Interviewer: The target is a PadR family transcriptional regulator from Bacteroidota: MTEEEIISWIFLSIALASQTEPANIQEISNIADGINHAIPNHKELQTSISWLSKQLLISKFEKKYQLTDLGKLEYEKASKSTNILFGIWKNLELRIENINKNN

The starting nanobody, numbered sequentially along its chain, is: QVQLVETGGGLVQPGGSLRLSCTASGFTMNFHWMNWVRQAPGKGLEWLSRILVVVGVKKYADSVKGRFTISRDNAKNTLYLQMNSLQPDDTAVYFCARHALWGGSPTGGYSSWGQGTQVTVSS

This is the structural model for those sequences.
């Protein structure tokens, strides 16, 4: 998987896991496993969380994560045109690629 | 338009079982936490269970854990609640509810719900 594919996978997992309340790493990993049929490793999680936090797309409080207002906007843009899981994942990947091009 | 329709309520004796259904139209349940909530006579809303439909991750309130099972059929866009070992204090109107995408409160975060279905547990 590319870096952008991994970050988008983890972002989607956080977005889904944290809709009701902030989510811990285990909850995020369970959702990620459900999406990709693979448990994310420590490097995939930490690298993605670090990048997403730096872009102000997620926030952390007491070892739990949720989307920021900006993160919610990005998820809503990615989900607006499709109701297929892999469609949302691909749209998020393209948005993350665009952010990286502008950095 | 978003609609949620609950069915399967009725009268049962203590110790009995019921299966509730909730059919969605106007949206797919897939990317939502879907919930079962009940309101007993003269009481507030009580959350019972939720499921993230796309991946099947479930949570239960302690009061129903082991007796109630939440499930879904994605092809039918339908949510279920299997209720076993029913007791008189399970008597309530049962609602299915869609969680708001970014609800700020665990108790106030429902964006849509149905009309409810009455469950009465009585000898």
């Amino acid at each position: 998987m590319t870096e952008e594919e991994i970050i988008s996978w983890i972002f989607l997992s956080i977005a889904l896991a944290s809709q009701t309340e902030p989510a811990n790493i285990q909850e995020i990993s369970n959702i990620a496993d459900g999406i990709n049929h693979a448990i994310p490793n420590h490097k995939e999680l930490q690298t993605s969380i670090s990048w997403l936090s730096k872009q102000l797309l997620i926030s952390k409080f007491e070892k739990k994560y949720q989307l920021t207002d900006l993160g919610k906007l990005e998820y809503e843009k990615a989900s607006k045109s499709t109701n297929i899981l892999f469609g949302i994942w691909k749209n998020l990947e393209l948005r993350i690629e665009n952010i990286n091009k502008n950095n | 338009q978003v609609q949620l329709v609950e069915t399967g309520g009725g009268l049962v004796q203590p110790g009995g079982s019921l299966r509730l259904s909730c059919t969605a139209s106007g949206f797919t349940m897939n990317f939502h936490w879907m919930n079962w909530v009940r309101q007993a006579p003269g009481k507030g809303l009580e959350w019972l269970s939720r499921i993230l439909v796309v991946v099947g991750v479930k949570k239960y309130a302690d009061s129903v854990k082991g007796r109630f099972t939440i499930s879904r059929d994605n092809a039918k866009n339908t949510l279920y609640l299997q209720m076993n070992s029913l007791q008189p204090d399970d008597t309530a109107v049962y609602f299915c509810a869609r969680h708001a995408l970014w609800g700020g409160s665990p108790t106030g975060g429902y964006s849509s719900w149905g009309q409810g279905t009455q469950v009465t547990v009585s000898s």

All structures and outcomes here are computed predictions, not measurements, and real binding may differ.

The first trial is W102R. The binder's W102, in CDR3, lies against target A15, Q19, L67, K72 and Y75 and hydrogen-bonds to E76. Quick check: gain, loss or wash?

Designer: A large predicted loss, so the starting design remains the parent. The variant cannot be placed reliably on the target. Arginine probably cannot replace the broad ring in this partly hydrophobic site, and its charge may be unwelcome beside target K72.

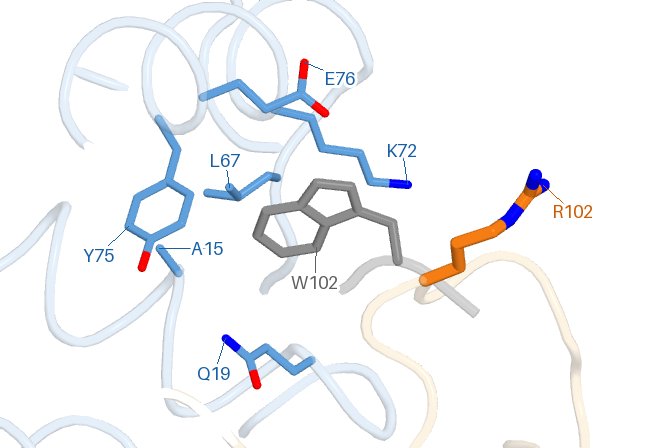
W102R, with the old side chain in gray, the new one in orange, and target A15, Q19, L67, K72, Y75 and E76 in blue. Only one of the repeated predictions is pictured each time, with dashes for its possible hydrogen bonds; a bond that most other predictions lack is treated as absent in the text.

Interviewer: In CDR1, F31 touches target N83, I84, L85 and I88, and its backbone bonds to Q19. In CDR3, H99 rests on target T20. How does F31T+H99Q affect the bound state?

Designer: It is predicted to be stabilised, and this becomes the parent. Q99 still meets target T20, while T31 only grazes target L16, N83 and I88. Binder N30 gains a hydrogen bond to the backbone of target N83, and binder W33 leaves T20. A smaller residue at 31 may let CDR1 settle better, though this trial cannot separate the two mutations.

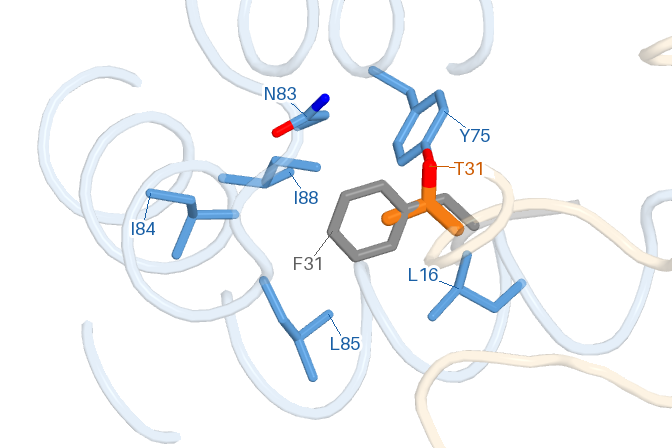
F31T beside target L16, N83, I84, L85 and I88.

Interviewer: T31H replaces that lightly touching threonine. Can you tell me how binding shifts, if at all?

Designer: It shifts downward in the prediction, and T31 stays. Histidine makes fuller contact with target N83 and I88, so contact alone doesn't explain the drop. A ring may be too bulky for the loop to sit well.

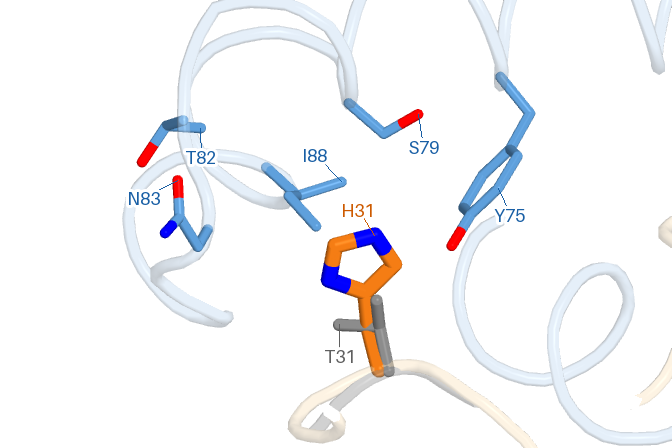
T31H with target Y75, S79, T82, N83 and I88.

Interviewer: The binder's L101, in CDR3, leans on target Q19. Gain, loss or no change from L101P?

Designer: A predicted gain, and it is carried forward. Proline keeps the Q19 contact, while the neighbouring W102 trades its hydrogen bond to target E76 for a backbone-to-backbone bond with Q19. Proline restricts the backbone, which plausibly holds CDR3 in a shape suited to that pairing.

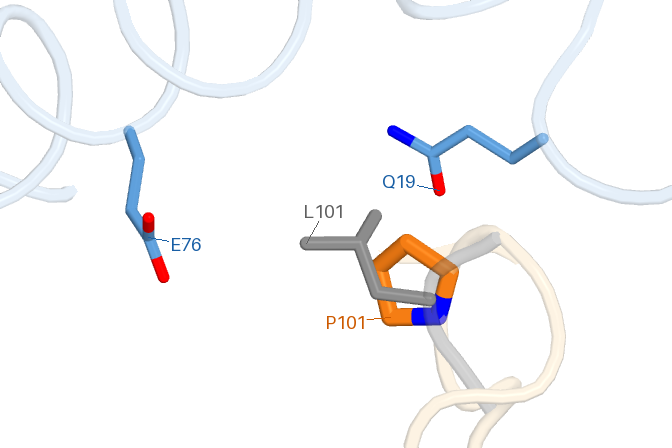
L101P near target Q19 and E76.

Interviewer: In this parent, N30 only brushes target N83, I84 and L85, while K59 in CDR2 forms a salt bridge with target E27. Is N30D+K59F a gain, a loss or a wash?

Designer: A large computed loss, so neither is kept. Neither new residue holds a stable contact with the target. Phenylalanine cannot pair with a carboxylate, so the missing salt bridge is a likely cost, but the new charge at 30 may contribute.

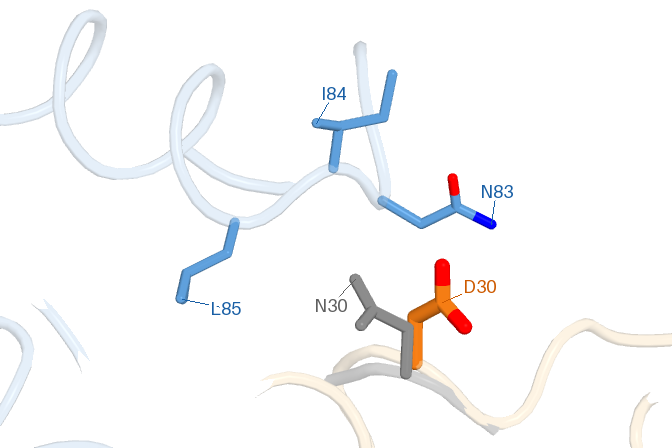
N30D beside target N83, I84 and L85.

Interviewer: T28, in CDR1, hydrogen-bonds to target N83. W102 now bonds to the backbones of target S18 and Q19 and lies against Q19, L67, K72 and Y75. What does T28H+W102Q do to the bound state?

Designer: It is predicted to be strongly destabilised, and the parent stands. No dependable arrangement of the complex emerges. Glutamine lacks tryptophan's large flat surface, which makes it my suspect, although T28H could also matter.

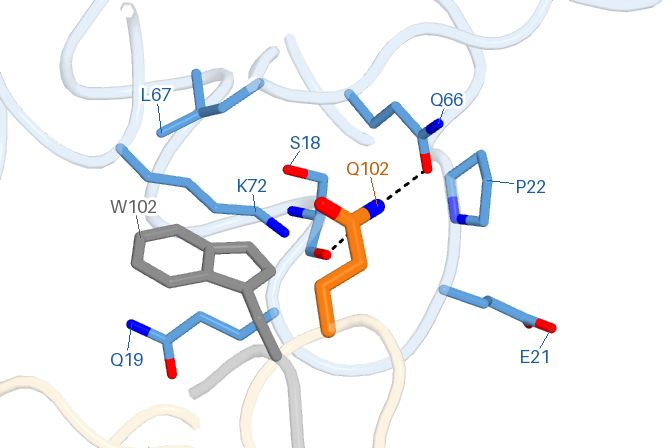
W102Q among target S18, Q19, L67 and K72.

Interviewer: Q99N+W102Y shortens the binder residue on target T20 and puts a different aromatic in the tryptophan's site. Which way does binding move, if at all?

Designer: Predicted binding falls sharply, and the pair is dropped. N99 still touches target T20, and Y102 covers much the same site, bonding to the backbone of target A15. Binder T31 and W33 gain contacts, but P101 loses target Q19 and V55 loses target I35. The nanobody may be sitting differently, through either mutation.

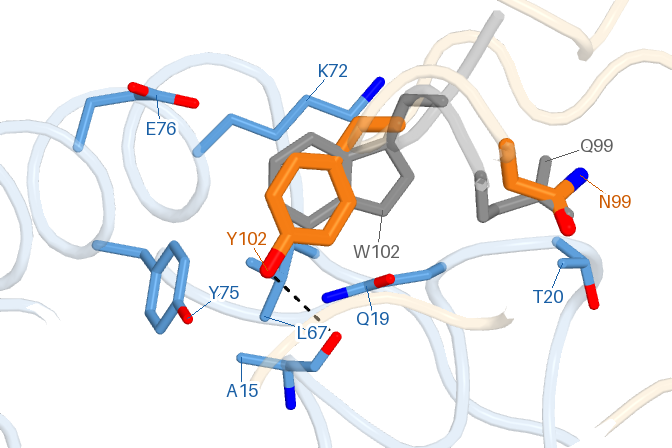
Q99N+W102Y with target A15, Q19, T20, L67, K72 and Y75.

Interviewer: T28Y+V55N changes the threonine bonded to target N83 and a CDR2 valine that sits against target G34 and I35. Gain, loss or no change?

Designer: A large predicted loss, leaving the parent in place. The modelled complex is too uncertain to read contacts from. A polar amide probably suits that nonpolar stretch of helix poorly, and tyrosine may be awkward at 28.

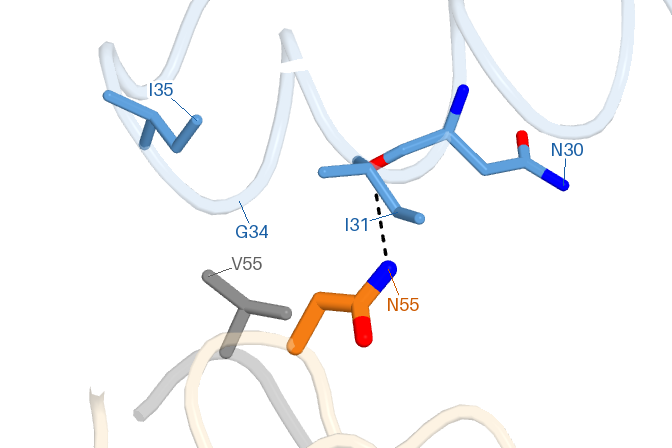
V55N near target N30, I31, G34 and I35.

Interviewer: V55I alone adds a carbon to that valine facing target G34 and I35. Your quick verdict: gain, loss or wash?

Designer: A wash in the prediction, so the parent keeps valine. Isoleucine touches target I31 and G34 but not I35, and binder T31 picks up target N83. Exchanging one hydrophobic contact for another may simply balance out.

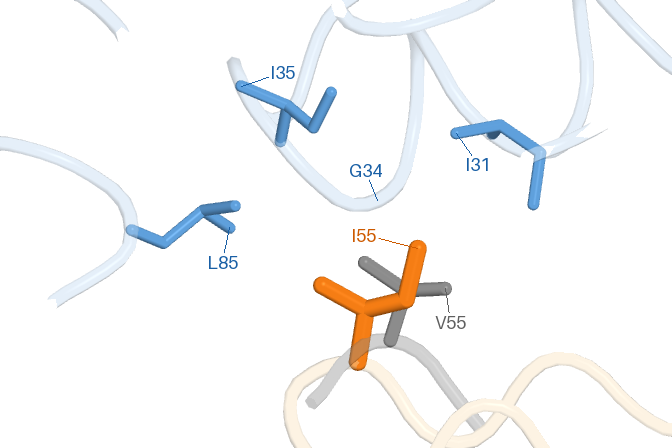
V55I with target I31, G34, I35 and L85.

Interviewer: The parent's T31 rests against target L85, and its P101 against target Q19. How would you characterise the bound state with T31N+P101L?

Designer: Greatly destabilised, as modelled, so neither is adopted. N31 bonds to the backbone of target N83. L101 still touches target Q19, but W102 gives up its backbone bond there and returns to target E76. That reverses the switch seen with proline and probably explains part of the loss.

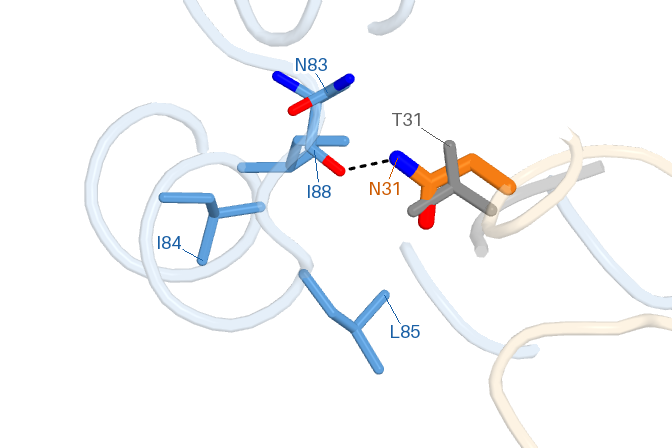
T31N beside target N83, I84, L85 and I88.

Interviewer: R50, in CDR2, touches target T20, and W102 spans target Q19, L67, K72 and Y75. Does binding shift with R50Y+W102F?

Designer: It is expected to shift far downward, and the parent is unchanged. Y50 finds no lasting contact. F102 keeps the packing and the backbone bond to target Q19 but lacks the bond to S18, and binder P101 comes off Q19. The smaller ring, the missing arginine or both could be responsible.

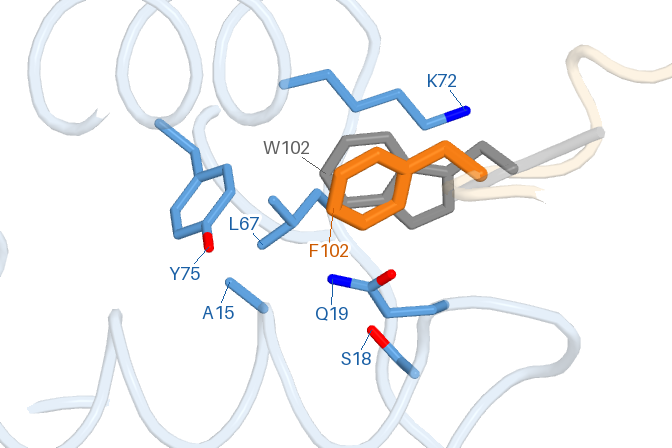
W102F among target A15, S18, Q19, L67, K72 and Y75.

Interviewer: T31F restores the starting residue in place of the threonine on target L85. Gain, loss or no change?

Designer: A predicted loss, so threonine stays. Phenylalanine reaches target N83, I84, L85 and I88, yet binder T28 loses its hydrogen bond to N83. As with histidine, bulk here seems to cost the loop more than the added contact repays. It also suggests that F31T contributes to the earlier gain.

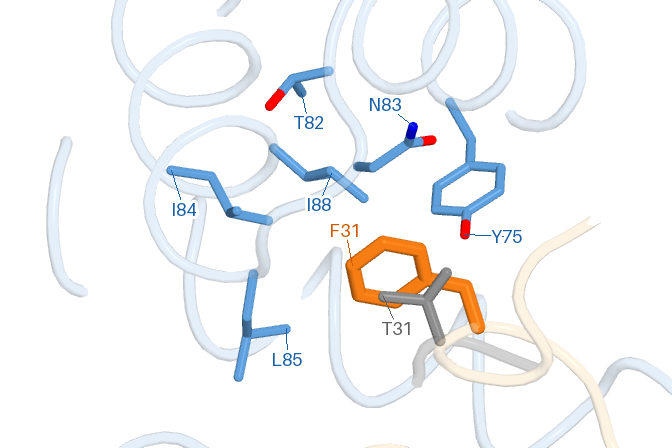
T31F with target Y75, T82, N83, I84, L85 and I88.

Interviewer: T28P+T31V replaces both of those threonines, one bonded to target N83 and the other touching target L85. Gain, loss or wash?

Designer: A computed wash, and the parent is retained. P28 touches target N83 without the hydrogen bond, and V31 meets target N83, L85 and I88. Valine has nearly threonine's shape, so position 31 may depend more on shape than on a hydroxyl, though the two mutations could be offsetting each other.

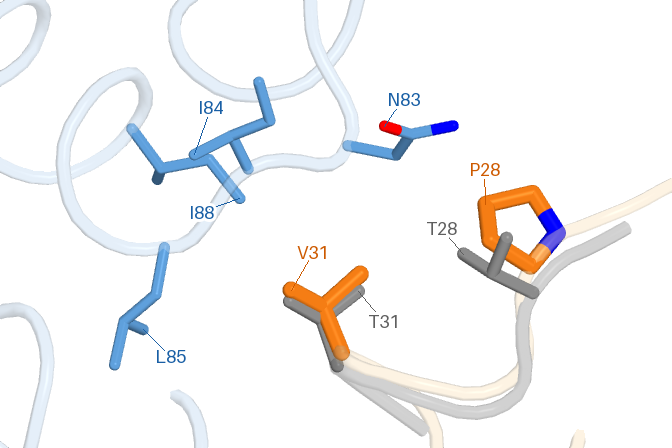
T28P+T31V beside target N83, I84, L85 and I88.

Interviewer: V57, in CDR2, contacts target I31, and P101 contacts target Q19. What is the impact of V57S+P101L on the bound state?

Designer: It is heavily destabilised in the prediction, so both are discarded. S57 hardly reaches target I31, and binder L52 and V55 lose target L16 and I35 respectively. L101 adds target Y75, but W102 again swaps its backbone bond with target Q19 for a bond to E76. Both the hydrophobic patch and the CDR3 shape probably suffer.

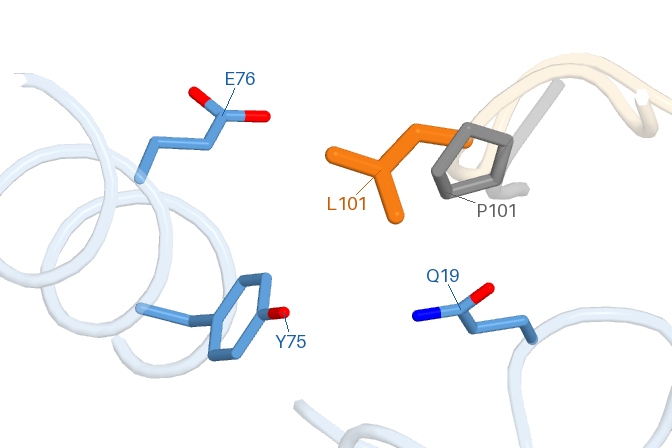
P101L near target Q19, Y75 and E76.

Interviewer: V55P puts proline in place of the valine on target G34 and I35. Could you say how binding responds?

Designer: Modelled binding goes down, and the mutation is not kept. P55 touches target G34 and L85 but loses I35. Binder V54 comes away from L85, although W33 gains target I31. Proline's constraint may not suit this turn of CDR2.

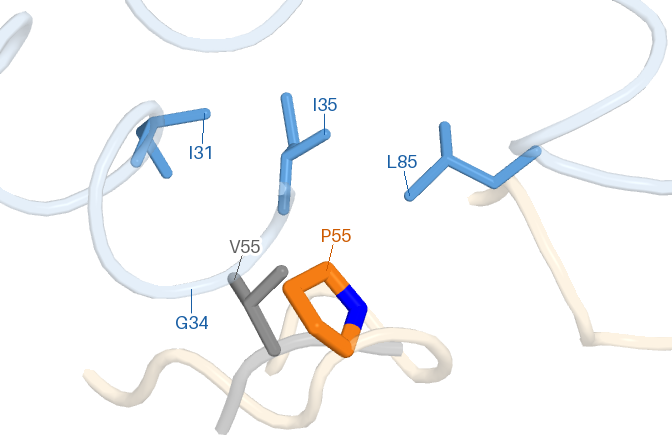
V55P with target I31, G34, I35 and L85.

Interviewer: V54A+V55I trims the CDR2 valine on target L85 and enlarges the one on target G34 and I35. Gain, loss or no change?

Designer: A predicted gain, making this the new parent. A54 still touches target L85, and I55 covers target I31, G34 and I35 together. Binder T31 adds target N83 and I84, and W33 adds target I31. Since V55I alone is neutral, V54A appears to matter, either by itself or by making room for isoleucine.

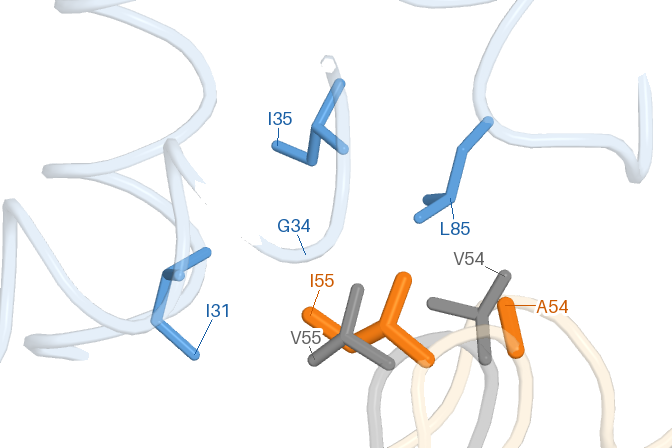
V54A+V55I beside target I31, G34, I35 and L85.

Interviewer: In this parent, N30 hydrogen-bonds to the backbone of target N83. Quick check on N30V: gain, loss or wash?

Designer: A predicted loss, so asparagine stays. Valine only skims target N83, and binder T28 also loses its hydrogen bond to that residue, though it remains in contact. Valine's side chain cannot hydrogen-bond, and the two polar links may support each other.

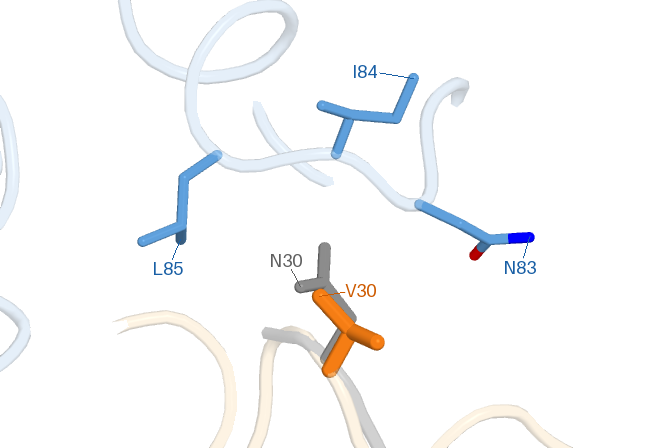
N30V near target N83, I84 and L85.

Interviewer: T31 now nestles against target N83, I84, L85 and I88, with P101 still on target Q19. How does the bound state fare with T31S+P101G?

Designer: It is expected to be destabilised, and the parent holds. S31 bonds to the backbone of target N83 and touches L85, while binder T28 and N30 lose their bonds to N83, N30 bonding to the L85 backbone instead. G101 scarcely meets target Q19, and binder W33 loses it. Glycine's flexibility and serine's missing methyl could each loosen the fit.

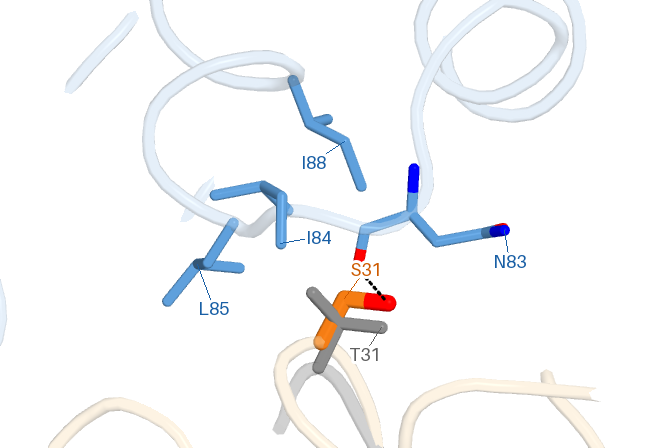
T31S with target N83, I84, L85 and I88.

Interviewer: R50Q+P101Q changes the arginine on target T20 and the proline on target Q19. How does binding shift, if at all?

Designer: Steeply downward in the prediction, so neither is carried forward. Q50 has no persistent contact, and although Q101 touches target Q19, binder W33 no longer does. Losing arginine's reach and proline's rigidity may both count.

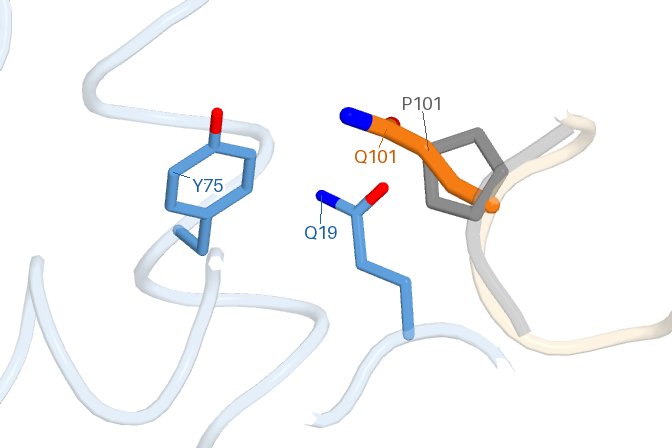
P101Q beside target Q19 and Y75.

Interviewer: Which design comes out best overall?

Designer: The one carrying F31T+V54A+V55I+H99Q+L101P. It is predicted to bind far better than the start, with a confidently modelled interface.

Its sequence is: QVQLVETGGGLVQPGGSLRLSCTASGFTMNTHWMNWVRQAPGKGLEWLSRILVAIGVKKYADSVKGRFTISRDNAKNTLYLQMNSLQPDDTAVYFCARQAPWGGSPTGGYSSWGQGTQVTVSS

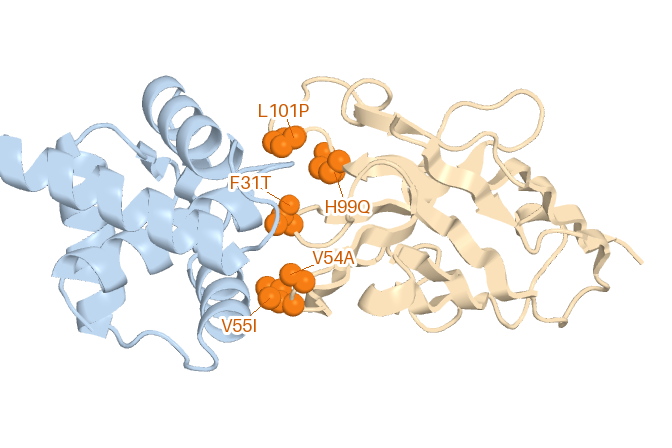
The whole final complex, with the target in pale blue, the binder in pale orange and the side chains that differ from the start as orange spheres.

Interviewer: So what does this target want from a binder?

Designer: In CDR3, the predictions favour tryptophan at 102, lying across target Q19, L67, K72 and Y75 and bonding to the backbones of S18 and Q19. Every design replacing it fares far worse, though only arginine is tested alone. Proline is preferred at 101, apparently to set up that backbone pairing. Q99 touches target T20, but its own contribution is unresolved.

In CDR2, they favour a well-fitted hydrophobic surface: a small alanine at 54 against target L85, paired with isoleucine at 55 against target I31, G34 and I35, with binder L52 and V57 also on I31. R50 on target T20, and K59 in salt bridges with target E21 and E27, look worth keeping, although that evidence comes from paired mutations.

In CDR1, they favour a small branched residue such as threonine at 31, and asparagine at 30 to bond with the backbone of target N83. Binder T28 also bonds to N83, but that link seems dispensable in T28P+T31V. Binder W33, never varied, bonds to the backbone of target L16.

They disfavour rings at 31, valine at 30 and proline at 55, and probably polar residues at 55 and 57. A side chain that touches more of this target does not necessarily improve predicted binding, especially when it costs a neighbour a hydrogen bond.